# Editing a nanobody against glutaredoxin

The nanobody covers a patch of glutaredoxin where a loop bearing a phenylalanine and a cysteine runs into a helix that presents proline, tyrosine, glutamate and arginine. A neighboring loop and charged residues on other helices complete the surface.

Target sequence: MAKVEIYTTPFCPYCERAKALLARKGIAFEEKDAPHGSQARRDAIERSGGRTTVPQIFIDGRAVGGSDDLAALERAGKLDALLTGQSGSP

Starting nanobody: EVQLVESGGGLVQPGGSLTLSCAASGSTSSIDVMAWYRQAPGKKRELVAGIFRDGDIFYMDSVKGRFTISRDNAKNSVYLQMNSLRAEDTAVYYCAAHGKYEDIPKYWGQGTLVTVSS

A model of the two together, with the target as the first chain:
């Protein structure tokens, strides 16, 4: 199973949408509280290659993007493969 | 640029229902989420429910199953149907609008008071 990390804040609609999608699929994830101005927010910006918003989602360490990016993967039928750990070395 | 006007607040008995409305005007094309927040006296403002431009809806656990959010795109309006109201739902309810990917609302309404009391 893939390791999922998500940077969030408590008052963020996009964060709630992303978490709801993961929960609906039964996926455990590590939530990292990243309020504006915090070290966690700066870490999310650095790991995402400059995206300043939350949520920022990482699957097996790779930046997936935000809520819209996660939802797009699900709509395309591609999210299950990422979450089942198929992102390891070939 | 965007103005948000709430209405529909009032006094209601426990177990009762109330519908809140939020009308948006101005340059609304930049808005991606319309959300309801609430703030009880002496407490932090908290997210309640919201609806995305694409129609996706979310509810916080405290209101799930009791509140329903809906939208009328022709009127640029969002509605919060509140059922099975409890004393802990007493708060000033704010309509808020987020730009795309913004975790902090860009625009806030002035608020409408909901009091749940005998």
């Amino acid at each position: 199973m893939a390791k999922v990390e998500i940077y969030t804040t408590p008052f963020c609609p996009y964060c709630e949408r992303a978490k709801a999608l993961l929960a609906r699929k039964g996926i455990a994830f590590e939530e990292k509280d990243a309020p504006h101005g915090s070290q966690a927010r700066r870490d999310a910006i650095e790991r995402s290659g400059g995206r300043t918003t939350v949520p920022q989602i990482f699957i097996d360490g790779r930046a997936v993007g935000g809520s819209d990016d996660l939802a797009a993967l699900e709509r395309a039928g591609k999210l299950d493969a990422l979450l089942t750990g198929q992102s390891g070395s070939p | 640029e965007v103005q948000l006007v709430e209405s529909g607040g009032g006094l209601v008995q426990p177990g009762g229902s109330l519908t809140l409305s939020c009308a948006a005007s101005g340059s609304t094309s930049s808005i991606d989420v319309m959300a309801w927040y609430r703030q009880a006296p002496g407490k932090k403002r908290e997210l309640v429910a919201g609806i995305f431009r694409d129609g996706d809806i979310f509810y916080m656990d405290s209101v799930k199953g009791r509140f329903t959010i809906s939208r009328d795109n022709a009127k640029n309006s969002v509605y919060l149907q509140m059922n099975s109201l409890r004393a802990e739902d007493t708060a000033v309810y704010y309509c808020a609008a987020h730009g795309k990917y913004e975790d902090i609302p860009k625009y806030w309404g002035q608020g409408t008071l909901v009091t749940v009391s005998s």

Numbering is sequential along each chain and follows no antibody scheme. Every structure and every effect on binding here comes from computational prediction, not measurement.

At the start, the binder's Val33, Phe52, Phe58 and His98 gather around target Pro13, while its Asp54 and Asp56 pair with target Arg17. Framework Tyr37 meets target Phe11, and CDR3 reaches across to target Arg41 and Asp68.

## 1. F52S

F52S, when placed in the starting design, is predicted to shift binding very unfavorably. In CDR2, Phe52 lies against target Pro13, Tyr14 and Arg17. The serine variant cannot be placed reliably on the target, so its contacts are unknown, but a small hydroxyl side chain presumably cannot replace the ring's broad packing surface. Phe52 stays.

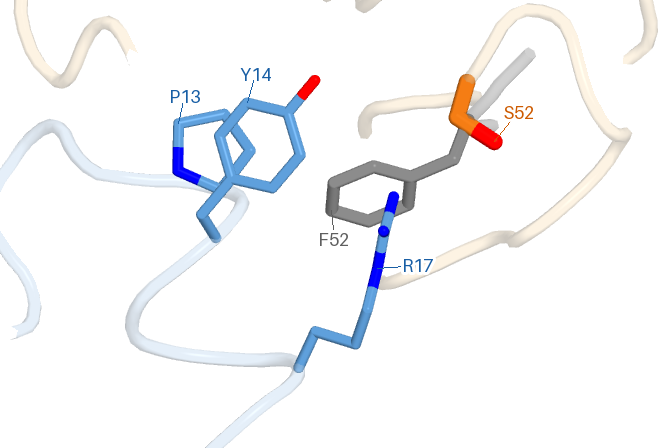
F52S beside target Pro13, Tyr14 and Arg17, with the old side chain gray, the new one orange and target residues blue. Here and below, any dashes link polar atoms that lie close in one sampled model; the text counts only contacts that most of the models share.

## 2. D32N

With D32N, this binder is expected to bind about as well as the starting design. Both aspartate and asparagine at this CDR1 position hydrogen-bond to target Tyr14, so that bond appears not to need a charge. The backbone of binder Gly99 also gains a bond to Tyr14, without evident benefit, and the variant is set aside.

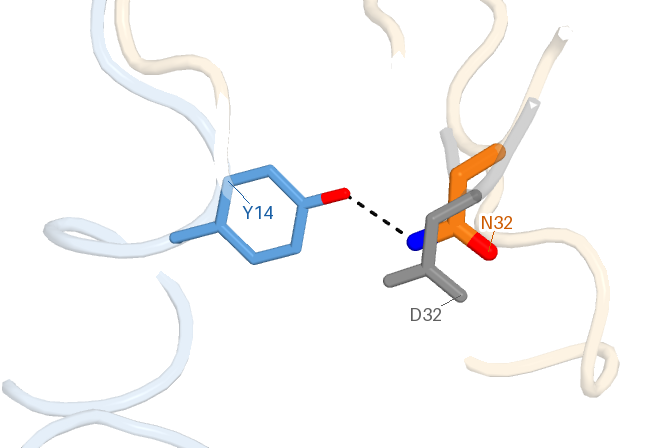
D32N beside target Tyr14.

## 3. D54Q

The computed verdict on D54Q is essentially unchanged binding. Asp54 in CDR2 forms a salt bridge with target Arg17, which glutamine only grazes, while framework Leu47 gains packing against target Phe11. The bridge may be dispensable because binder Asp56 also pairs with that arginine, or the new packing may offset its loss. Asp54 is retained.

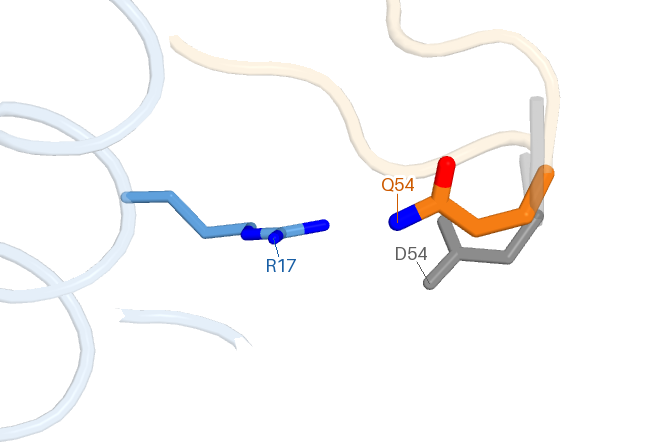
D54Q beside target Arg17.

## 4. D56N

Placing D56N in the starting design shifts predicted binding unfavorably. Asp56 in CDR2 both rests against target Arg17 and forms a salt bridge with it. The variant yields no trustworthy arrangement of the complex, but because asparagine keeps roughly the same shape, the lost charge is the likely cause. The edit is dropped.

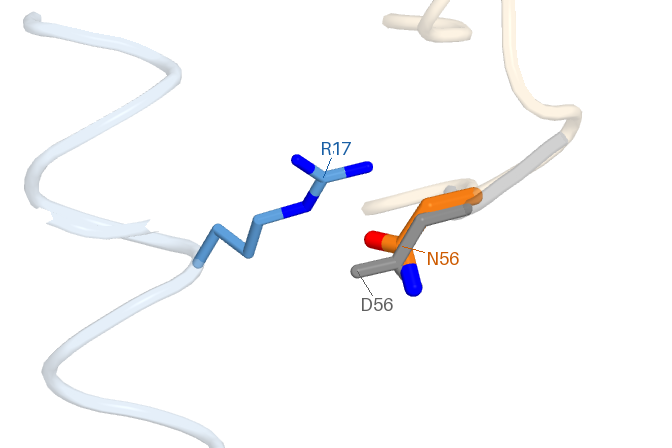
D56N beside target Arg17.

## 5. D103T

As for D103T, the modelled binder holds the target much as the starting design does. Asp103 in CDR3 touches target Cys12 and Val54 and pairs with Arg41. Threonine keeps only the Cys12 contact, and binder Tyr37 loses its hydrogen bond to the backbone of target Phe11. The contacts do not explain why these losses cost so little. The starting design remains the best design so far.

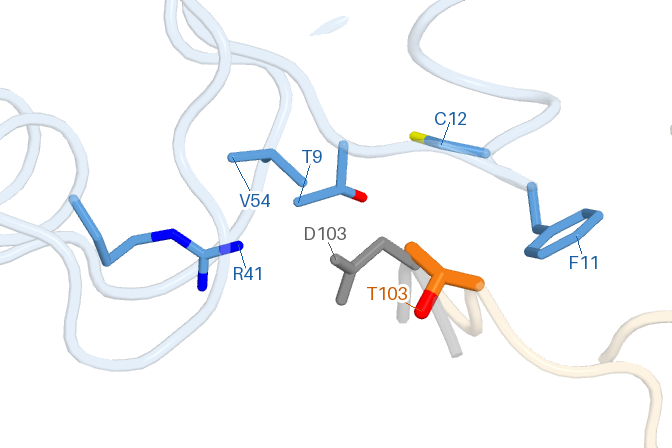
D103T among target Thr9, Phe11, Cys12, Arg41 and Val54.

## 6. Y101G

The verdict on Y101G is improved predicted binding. Tyr101 in CDR3 leans on target Asp68 and hydrogen-bonds through its backbone to target Tyr14. Glycine gives up the packing and keeps the bond. Perhaps the ring is a poor neighbor for a carboxylate that prefers water, or glycine lets the loop settle more comfortably. The edit is carried forward.

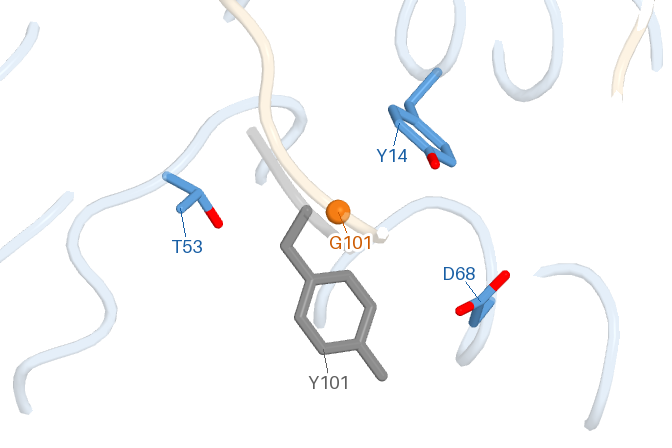
Y101G with target Tyr14, Thr53 and Asp68.

## 7. D56S

D56S, added to the best design so far, shifts computed binding unfavorably. Serine still reaches target Arg17, but a hydrogen bond replaces the salt bridge. As with asparagine, a neutral polar group seems an inadequate substitute for the carboxylate, and Asp56 stays.

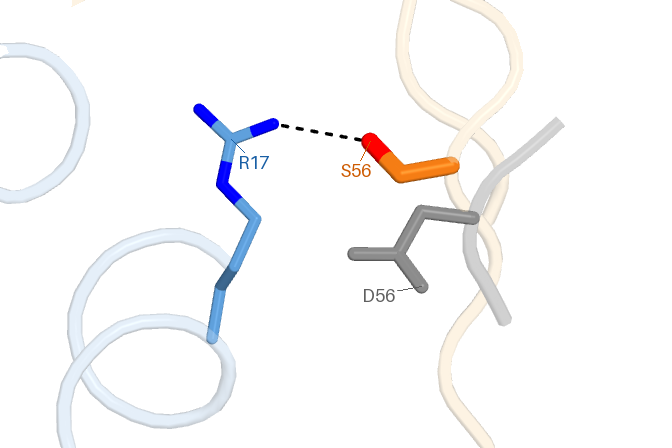
D56S beside target Arg17.

## 8. D32N

With D32N, the binder that now carries Gly101 is predicted to bind more tightly. The hydrogen bond to target Tyr14 is present before and after, so the contacts offer no explanation. The same edit makes little difference in the starting design, which suggests that its value depends on the change in CDR3. Asn32 joins Gly101 in the best design so far.

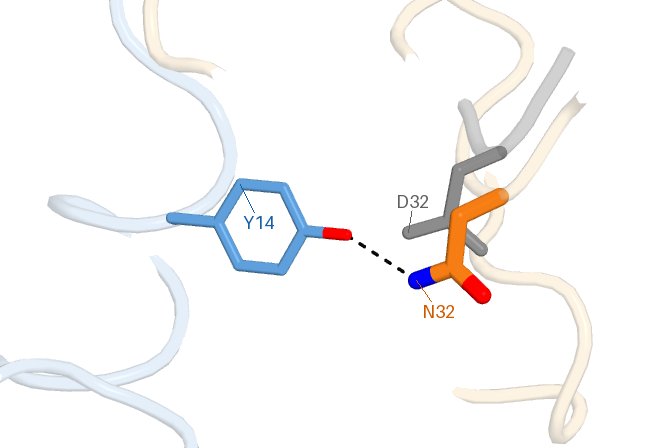
D32N shown with target Tyr14.

## 9. H98L

The modelled verdict on H98L is reduced binding. Either side chain at this CDR3 position sits against target Pro13. With leucine, binder Asp103 loses contact with target Cys12, although the Gly99 backbone gains a bond to target Tyr14. Histidine's flat, polar ring may support the loop in a way that branched leucine cannot. His98 is kept.

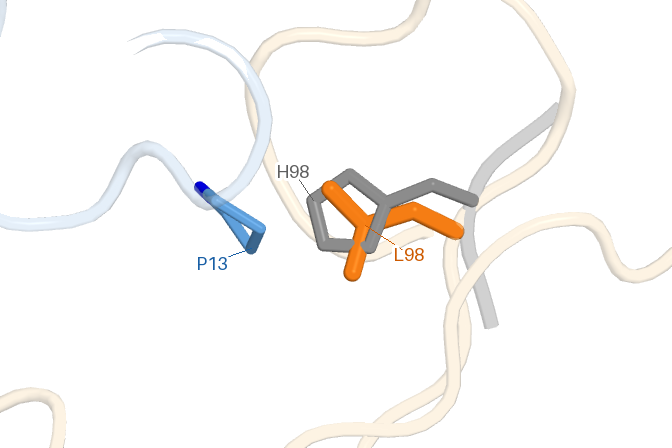
H98L beside target Pro13.

## 10. K100D

K100D, placed in the best design so far, moves predicted binding in an unfavorable direction. Lys100 in CDR3 only brushes target Tyr14 and Asp68, but aspartate brings a negative charge close to Asp68, making repulsion a plausible cause. Binder Asp103 also loses its packing against target Thr53, while Gly99 gains the backbone bond to target Tyr14. Lys100 stays.

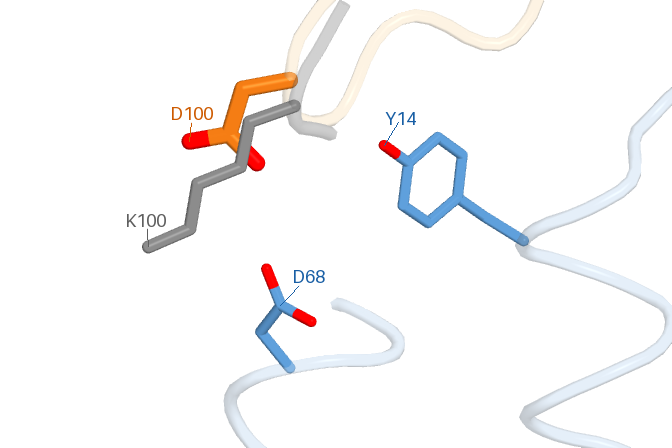
K100D with target Tyr14 and Asp68.

## 11. V33I

With V33I, this binder is expected to hold the target far more loosely. Isoleucine keeps valine's contacts from CDR1 to target Pro13 and Tyr14. In the framework, however, Tyr37 loses its hydrogen bond to the backbone of target Phe11, and Glu46 comes against that phenylalanine. An extra methyl group in a snug spot may be enough to displace the binder. Val33 is retained.

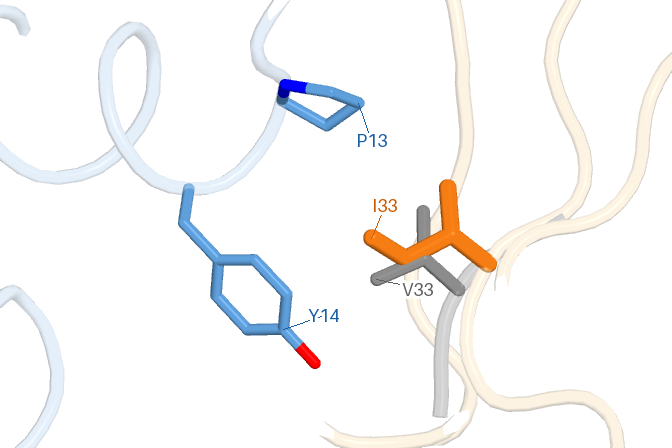
V33I beside target Pro13 and Tyr14.

## 12. D56V

The verdict on D56V is greatly reduced predicted binding. Aspartate's packing and salt bridge with target Arg17 both disappear, and valine finds no lasting contact with the target. It offers neither charge nor a side-chain hydrogen bond, which may be why the penalty is larger than for asparagine or serine. The edit is discarded.

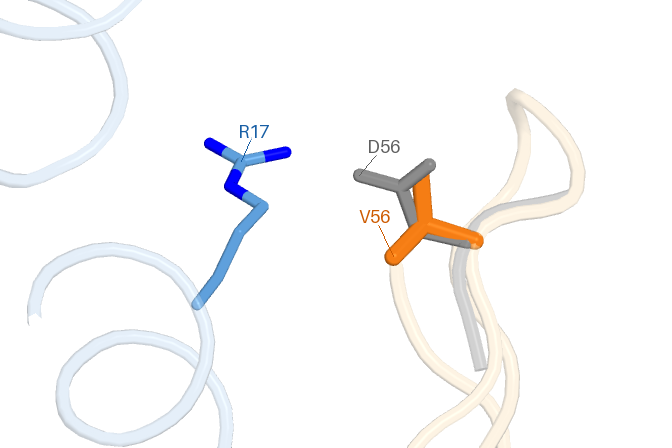
D56V beside target Arg17.

## 13. D103Y

Putting D103Y into the best design so far shifts modelled binding sharply for the worse. Tyrosine keeps contact with target Cys12 and Val54 and adds Thr9, but loses Thr53 and the salt bridge to Arg41. Binder Gly99 gains its backbone bond to target Tyr14. Since threonine loses the bridge harmlessly, albeit in the starting design, the ring's bulk is the likelier problem. Asp103 stays.

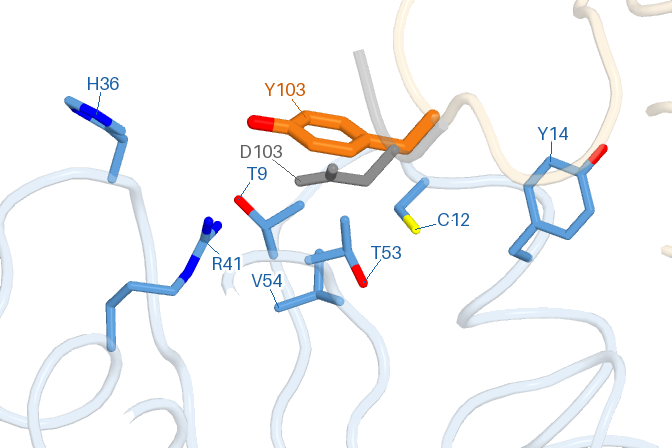
D103Y among target Thr9, Cys12, Tyr14, His36, Arg41, Thr53 and Val54.

## 14. D103E

As for D103E, the binder is predicted to bind more loosely. Glutamate preserves the bridge to target Arg41 and the packing against Val54, and adds hydrogen bonds to target His36 and the Val54 backbone. Binder Gly99 again bonds to target Tyr14. Packing against target Cys12 and Thr53 is lost, however, suggesting that a compact fit matters more here than added polar contacts. The edit is not kept.

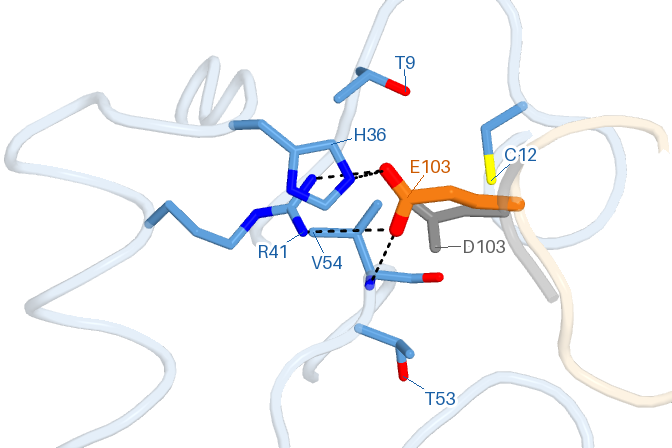
D103E among target Thr9, Cys12, His36, Arg41, Thr53 and Val54.

## 15. F52E

The computed verdict on F52E is much weaker binding. The edit removes the ring that covers target Pro13, Tyr14 and Arg17, and no dependable binding geometry emerges. Glutamate could in principle pair with the arginine, but this result and the serine variant both point to a need for broad nonpolar packing. Phe52 remains.

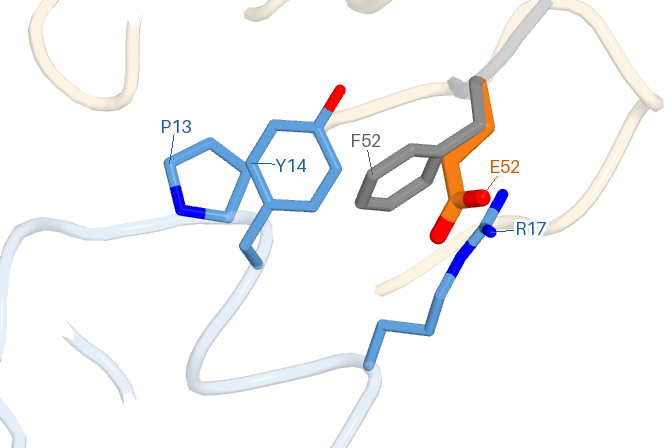
F52E laid onto the earlier design's pose, with target Pro13, Tyr14 and Arg17.

## 16. E102K

E102K, when placed in the best design so far, favorably shifts predicted binding. Glutamate and lysine at this CDR3 position both make only glancing contact with target Tyr14, so direct contacts do not account for the gain. Reversing the charge may ease longer-range repulsion from acidic target residues such as Asp68. The edit is kept.

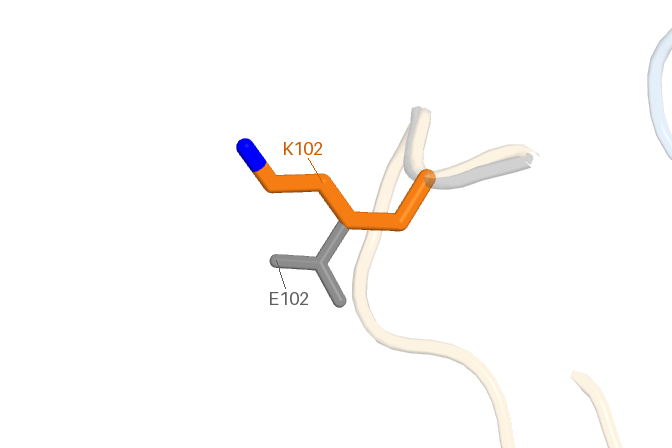
E102K, with no target residue close enough to be drawn.

## The resulting design

The best design overall carries D32N, Y101G and E102K. It is predicted to bind far better than the starting nanobody, with moderate confidence in the modelled interface.

Final sequence: EVQLVESGGGLVQPGGSLTLSCAASGSTSSINVMAWYRQAPGKKRELVAGIFRDGDIFYMDSVKGRFTISRDNAKNSVYLQMNSLRAEDTAVYYCAAHGKGKDIPKYWGQGTLVTVSS

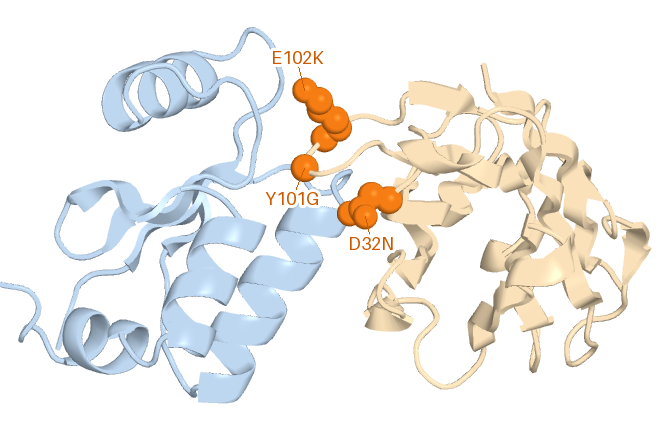
The whole final complex, with the target pale blue, the binder pale orange and the side chains that differ from the start as orange spheres.

## What this target wants from a binder

The predictions favor close packing around target Pro13 and Tyr14, supplied by an aromatic ring at binder position 52, valine at 33 and histidine at 98. They also favor a carboxylate at 56 facing target Arg17, whereas the one at 54 appears dispensable. A short side chain suits 103, where aspartate meets target Cys12, Thr53, Val54 and Arg41. Around these, binder Tyr37, Leu47 and Trp108 contact target Phe11, and binder Phe58 and Met60 contact target Glu16, though no variant tests them.

The predicted gains come from glycine at 101, then asparagine at 32 and lysine at 102, none of which makes a new contact of its own. The predictions argue against removing the ring at 52, neutralizing 56, enlarging 33 or 103, putting leucine at 98, or placing an acid at 100 beside target Asp68.